# Designing a minibinder along two strands of an ABC transporter domain

A methionine stands out at this site. It lies on a target strand, offering its backbone to the binder's strand and its flexible side chain to the binder's first helix. The target is an ABC transporter domain-containing protein from Chloroflexota, and the binder has 75 residues. All structures and binding outcomes here come from computation, not experiment.

Target: MDLREANLAQVRARIGLVTQEVNIFHASVRDNLTLFDDGVPDERIMAVLETLGLVAWLRELPCGLDTPLLPGGAGLSAGQAQVLACARILLRDPDLVILDEASSRLDPATDRLVQTALGRLLDGRTGIIVAHRLDTIAYADDILVMEDGQVREYGSRFALAADPNSRFAGLLRVATEEVTL

Starting binder: QIKIAILYPFNPNNSPENFILLLKAIKEVLKDYFSKEELKEIVFQIFKIFFKKNGDDDMTYEEFERIFDELYGDQ

Predicted starting complex, target first:
Amino acid sequence: MDLREANLAQVRARIGLVTQEVNIFHASVRDNLTLFDDGVPDERIMAVLETLGLVAWLRELPCGLDTPLLPGGAGLSAGQAQVLACARILLRDPDLVILDEASSRLDPATDRLVQTALGRLLDGRTGIIVAHRLDTIAYADDILVMEDGQVREYGSRFALAADPNSRFAGLLRVATEEVTL
Amino acid sequence: QIKIAILYPFNPNNSPENFILLLKAIKEVLKDYFSKEELKEIVFQIFKIFFKKNGDDDMTYEEFERIFDELYGDQ
Repeated sequence: MDLREANLAQVRARIGLVTQEVNIFHASVRDNLTLFDDGVPDERIMAVLETLGLVAWLRELPCGLDTPLLPGGAGLSAGQAQVLACARILLRDPDLVILDEASSRLDPATDRLVQTALGRLLDGRTGIIVAHRLDTIAYADDILVMEDGQVREYGSRFALAADPNSRFAGLLRVATEEVTL
Repeated sequence: QIKIAILYPFNPNNSPENFILLLKAIKEVLKDYFSKEELKEIVFQIFKIFFKKNGDDDMTYEEFERIFDELYGDQ
């Protein structure tokens, strides 16, 4: 094996990518979470579900981890499917999470579930958040504001928020009129 | 461990030229946190996010890799 190929595979194994596209297979909850990896112990699966707030949901299922899920996630809310995708990634224990959060029209309770799970996934990890929602941006240490493909500003989230002339502070003022931070 | 949010409140055109500028910005911000190979993968994943959402993918991985290597200074 080429050392370059092995190094690239090691890098990819440490990167978790969260996107809006969630593929749910016609298989058990266990197999959907582990992506059919028989080597993942139940204790690790349960710890991940506890971290992401899914244990109560799991208890409502007739066969727990062995409960079959329908193809495409039929019977799951969009939020449940998204949190299950976060669980898949957390099970891999990545060093870096790249989060692609596109705003979708979710009811407030579902949105809260997803945002809590994203925060728990990012906690203790390096993250790249490609999004424009204030809830998700609040997890960031630094903000990179792009405009027309160019860097408009870069800095600490707290410093930019406190600078009334920063682009980020301007974005916060507009959003804060309608949303609690 | 650091979390960086990338905001683009208006990006109606994900042209290759605009993405090249994004690559430069991301490289400069992240070069102190990641190796070259890590940055290449990170930027490629971000590229896929931007172009996949706007329809047609105008850049192959080979084109991306060529541009990335030029911006990074060929190593």

Residues numbered above 75 belong to the target; lower numbers belong to the binder unless marked otherwise.

## The strand's tip and the flanking helices

The first mutant combines Gln1 to Tyr, Ile49 to Val and Phe50 to Leu, and its predicted effect is to weaken binding greatly. At the N-terminus, Tyr1 rests against Gly124 and Arg125 but loses glutamine's hydrogen bond to the Gly124 backbone. In the second helix, Val49 reaches Val130, while Leu50 largely gives up phenylalanine's contact there. Either loss could matter.

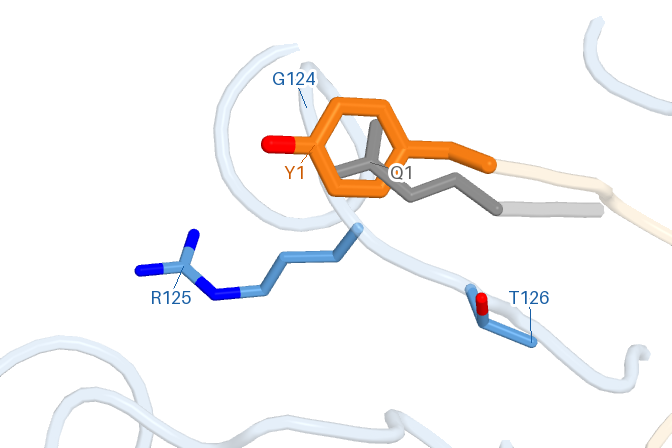
Gln1 to Tyr beside Gly124, Arg125 and Thr126, with the old side chain gray, the new one orange and target residues blue. Only one of the repeated predictions is pictured each time, with dashes for its possible hydrogen bonds; some don't hold up in repeat predictions, and the text doesn't count them.

Next come Ser15 to Thr, Ala25 to Ile and Gly73 to Ala. Predicted binding is enhanced, and this becomes the best design so far. In the first helix, Ile25 trades alanine's contact with Met146 for a broader hydrophobic patch of Leu144, Val151 and Tyr154. That plausibly helps, although the other two replacements, neither in steady contact with the target, could also contribute.

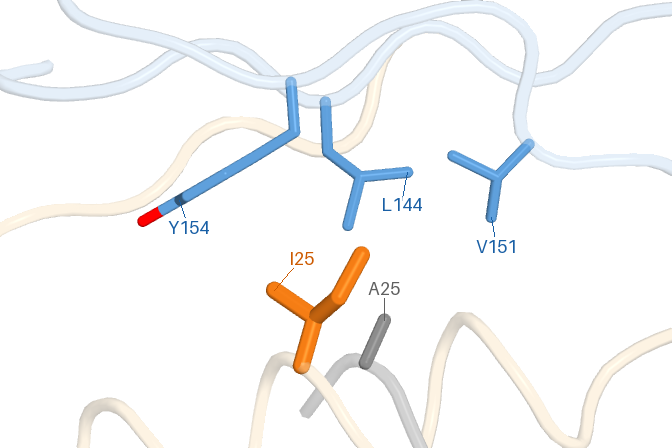
Ala25 to Ile near Leu144, Val151 and Tyr154, with the old binder laid onto the new pose.

When Ile2 to Leu, Leu7 to Ile and Gln45 to Asp are introduced, modelled binding declines sharply. Both strand positions keep their backbone hydrogen bonds, with Ile7 exchanging Ala131 for Ile143. In the second helix, Asp45 even gains a salt bridge to target Arg12. These contacts do not explain the drop.

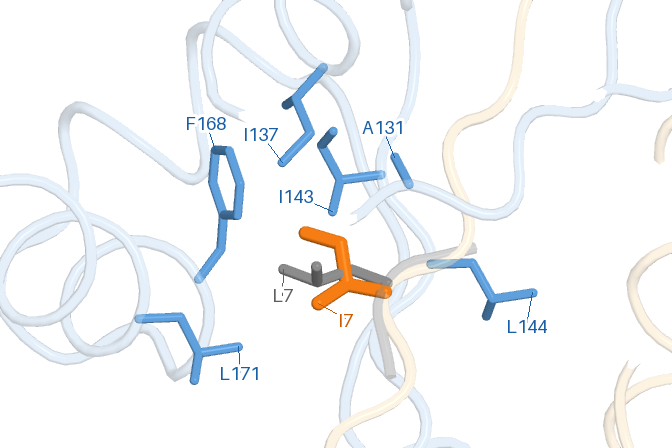
Leu7 to Ile among Ala131, Ile137, Ile143 and Phe168.

The mutant with Phe19 to Asn, Ile26 to Asp and Ile42 to Val performs far worse in prediction than the best design so far. No reliable bound arrangement emerges, so its contacts are unknown. Previously, Phe19 lay against Met146, and Ile42 against Leu96 and target Ile15. Stripping hydrophobic bulk from the helices may undermine both interface and fold.

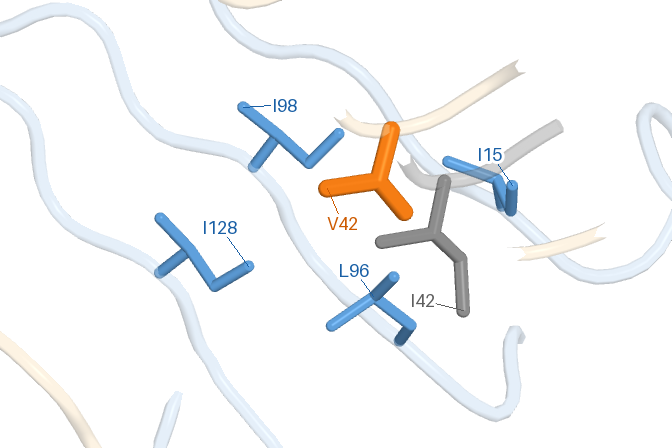
Ile42 to Val near target Ile15, Leu96, Ile98 and Ile128.

## The paired strand and its surroundings

With Ala5 to Tyr, Phe34 to His and Glu41 to Val, the binder is expected to bind much less strongly. Mid-strand, Tyr5 reaches Ile129, Thr136 and Ala140, among others, and hydrogen bonds to the Arg133 backbone. However, His34 loosens a loop's hold on Leu96 and Thr126, and Val41 cannot keep the salt bridge to target Arg12.

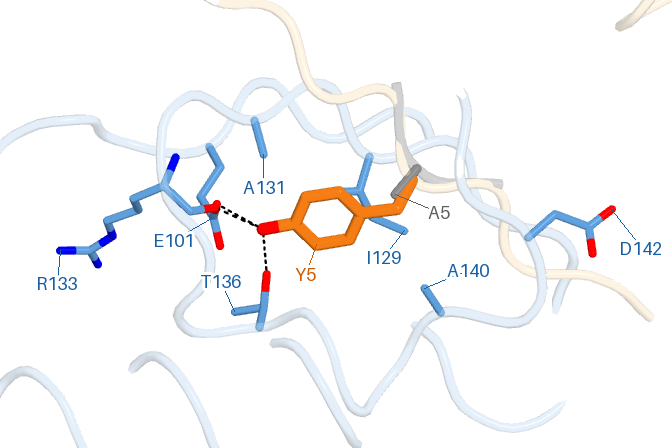
Ala5 to Tyr among Ile129, Ala131, Arg133, Thr136 and Ala140.

The mutant carrying Ile2 to Lys, Leu7 to Ile and Lys52 to Arg should, by prediction, bind less avidly than the best design so far. Lys2 swaps packing on Asp141 for a salt bridge to Asp142, Arg52 preserves the bridge to Asp100, and Ile7 again exchanges Ala131 for Ile143. Phe19 slips off Met146, but no single cause is evident.

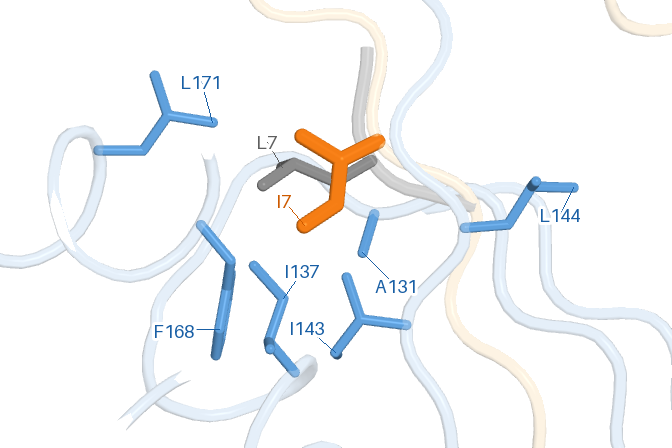
Leu7 to Ile near Ala131, Ile137, Ile143 and Phe168.

Replacing both Ala5 and Glu37 with Trp weakens predicted binding. Trp5 extends to Arg133 and Leu134 and hydrogen bonds to Thr136, while Trp37, in the second helix, meets target Arg4. Extra contacts need not pay: a large ring at position 5 may crowd the space between the target's strands.

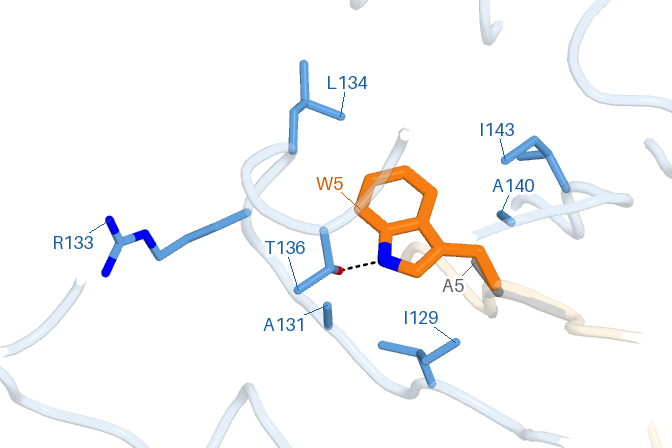
Ala5 to Trp among Ile129, Arg133, Leu134, Thr136 and Ile143.

Consider Ile2 to Asn, Leu21 to Lys and Ile26 to Phe, which together diminish computed binding. Asn2 hydrogen bonds to Asp142 instead of packing on Asp141. In the first helix, Lys21 still touches Val151 and Phe26 reaches Ile128, but Phe19 leaves Met146 and Ile25 leaves Leu144. Those lost hydrophobic contacts may outweigh the gains.

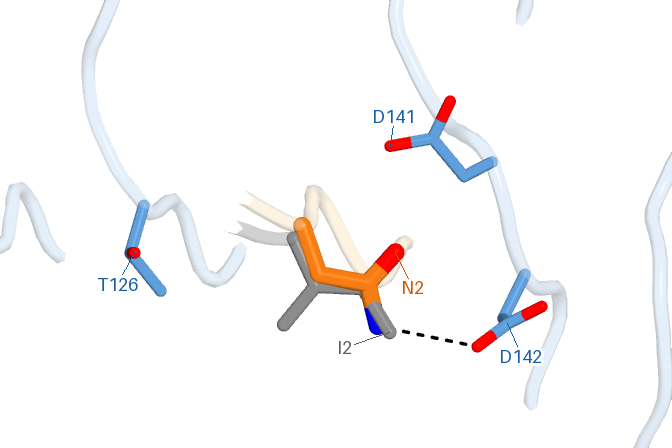
Ile2 to Asn beside Thr126, Asp141 and Asp142.

## Around Met146 and Val151

When Leu7 to Val and Ile25 to Asp enter the best design so far, predicted binding improves, and both are carried forward. Val7 keeps its backbone pairing but packs on Val145 instead of Ala131, Ile137 and Phe168. Asp25 trades broad packing for a hydrogen bond to the Val151 backbone, where a carboxylate could satisfy an exposed amide. Ile6 and Tyr8 also settle against Met146. Neither replacement can be credited alone.

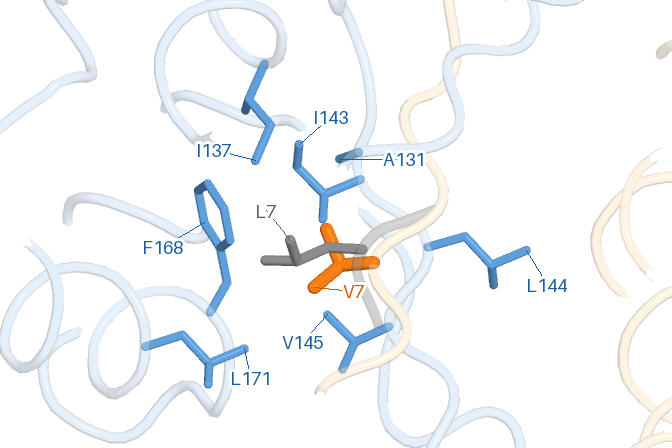
Leu7 to Val near Ala131, Ile137, Val145 and Phe168.

The mutant with Val7 to Ile, Asn11 to Ser and Tyr33 to Phe performs better in the model and becomes the best design so far. Ile7 keeps Val145 and adds Ile143 and Phe168. In the following loop, Ser11 hydrogen bonds to Asp148, which asparagine only grazed. Phe33, in the first helix, packs against Tyr154 instead of hydrogen bonding to it. Ile7 also appeared in two losing mutants, so its value may depend on the accompanying residues.

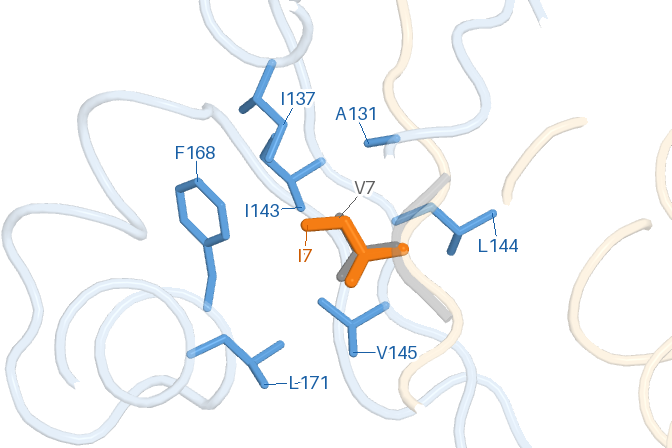
Val7 to Ile among Ile143, Val145 and Phe168.

Given Gln1 to Gly, Pro9 to Ile and Glu17 to Lys, the binder is predicted to bind far less strongly. Unlike proline, Ile9 has a backbone amide hydrogen, and it pairs with Met146 while packing more widely. Position 17 stays clear of the target. Gly1, though, loses the hydrogen bond to Gly124, and positions 2 to 4 shed contacts, suggesting a loosened strand tip.

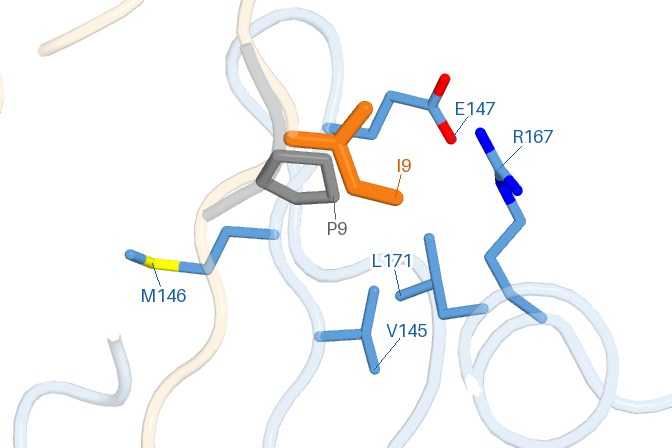
Pro9 to Ile beside Val145, Met146, Glu147, Arg167 and Leu171.

The combination of Asp25 to Asn, Leu30 to Asn and Ile42 to Val should bind far less avidly, according to the model. Neutral Asn25 loses the hydrogen bond to Val151, polar Asn30 leaves Leu144, and the shorter Val42 touches Ile98 instead of Ile128. The cost could be polar, hydrophobic or both.

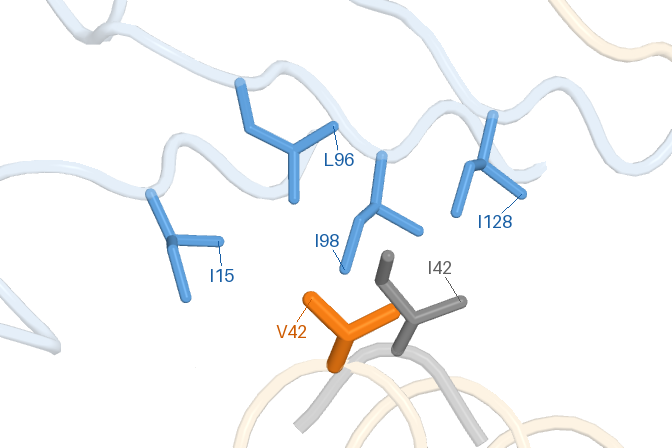
Ile42 to Val near Leu96, Ile98 and Ile128.

Together, Gln1 to Gly, Ile6 to Leu and Asp25 to Ile greatly weaken computed binding. Gly1 again lacks its hydrogen bond, and Leu6 keeps its strand pairing but loses Met146. Ile25 recovers its hydrophobic patch at the price of the hydrogen bond to Val151. A residue from an earlier winner guarantees nothing in new company.

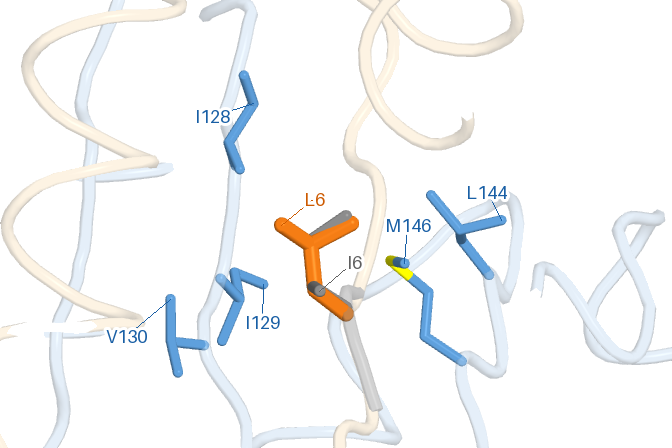
Ile6 to Leu near Ile128, Leu144 and Met146.

## The aromatic contacts and the central strand

Here we examine Ala5 to Ile, Tyr8 to Gln and Phe33 to Asp. Predicted binding is greatly diminished. Gln8 still touches Met146, but Asp33 abandons the ring of Tyr154. Ile5 adds packing on Ile129, Thr136, Ile137 and Ala140. Every enlargement of Ala5 has accompanied a decline, which hints at crowding, though none was tested alone.

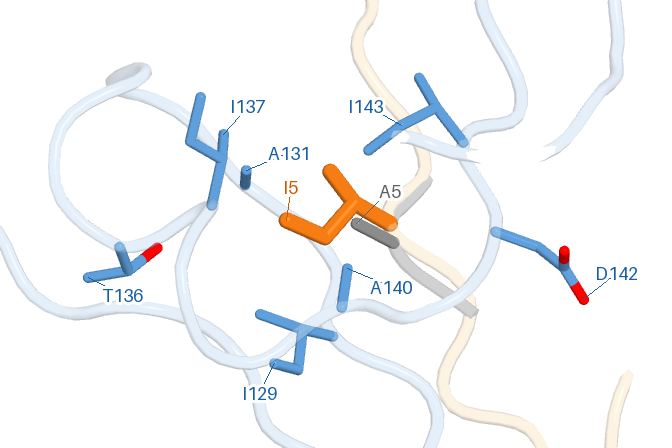
Ala5 to Ile among Ile129, Thr136, Ile137 and Ala140.

When Phe34 to Asn, Glu37 to Gly and Glu65 to Gln are introduced, expected binding falls steeply. Asn34 leaves Thr126 and Ile128, Gly37 leaves target Val11, and Gln65, in the third helix, loses a marginal contact with target Arg4. The binder shifts, and its strand sheds packing too. Phe34 may act as a hydrophobic brace, and glycine may destabilize the second helix.

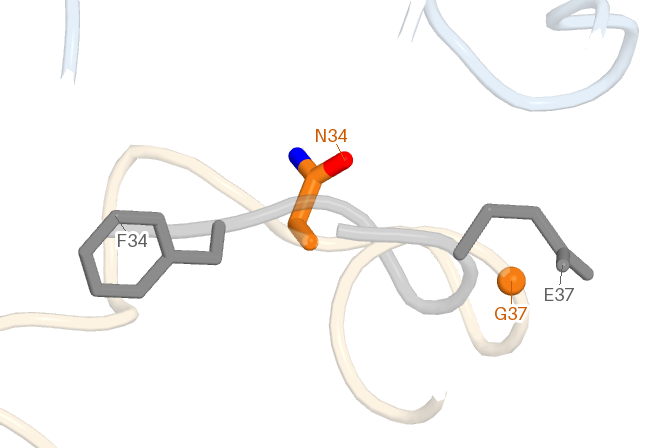
Phe34 to Asn and Glu37 to Gly, with the old binder laid onto the new pose.

The mutant with Lys3 to Ala, Gln45 to Asn and Tyr61 to Ile performs worse in prediction than the best design so far. Ala3 retains its strand pairing but loses lysine's packing and its hydrogen bonds to the Leu122 and Arg125 backbones, where carbonyl oxygens suit an ammonium group. Asn45 adds target Leu17, while Ile61, in the third helix, loses target Leu8. The lysine's contacts are a plausible loss, though not an isolated one.

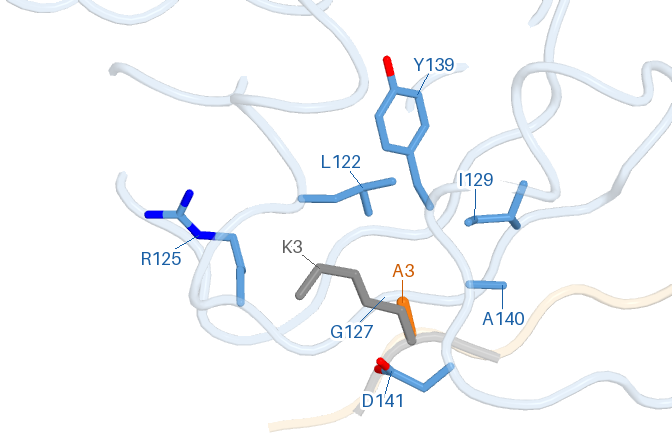
Lys3 to Ala near Leu122, Arg125 and Tyr139.

## What this target wants

The best design overall differs from the start by Leu7 to Ile, Asn11 to Ser, Ser15 to Thr, Ala25 to Asp, Tyr33 to Phe and Gly73 to Ala. It is predicted to bind far better, with a confidently modelled interface.

Final binder: QIKIAIIYPFSPNNTPENFILLLKDIKEVLKDFFSKEELKEIVFQIFKIFFKKNGDDDMTYEEFERIFDELYADQ

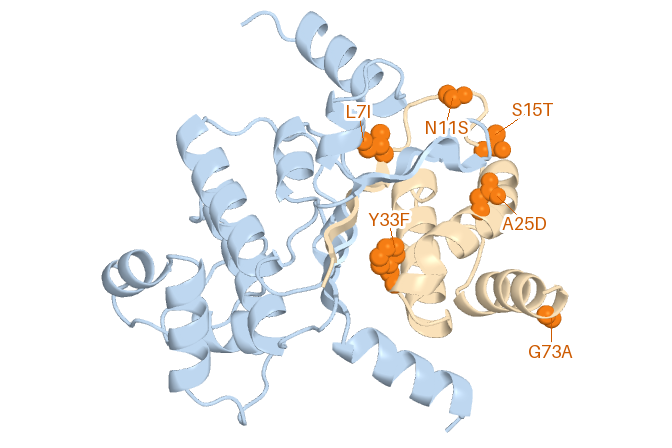
The final complex, with the target pale blue, the binder pale orange and side chains that differ from the start shown as orange spheres.

The predictions favor a binder strand, positions 2 to 7, paired with Gly127 to Ala131 on one side and Asp141 to Met146 on the other. They favor Gln1 and Lys3 for hydrogen bonds to the target backbone, a small residue at 5, and branched hydrophobic side chains at 2, 6 and 7. Around this strand, they favor Ser11 for Asp148, Asp25 for the Val151 backbone, and Glu41 for target Arg12. Hydrophobic support comes from Leu30 on Leu144, Phe33 on Tyr154, Phe34 and Ile42 on Ile128, and Phe50 on Val130.

They disfavor bulk at position 5, loss of the side-chain hydrogen bonds at the strand's tip, and smaller or polar substitutes for the hydrophobic supports. Since every mutant combines replacements, each of these preferences remains an inference.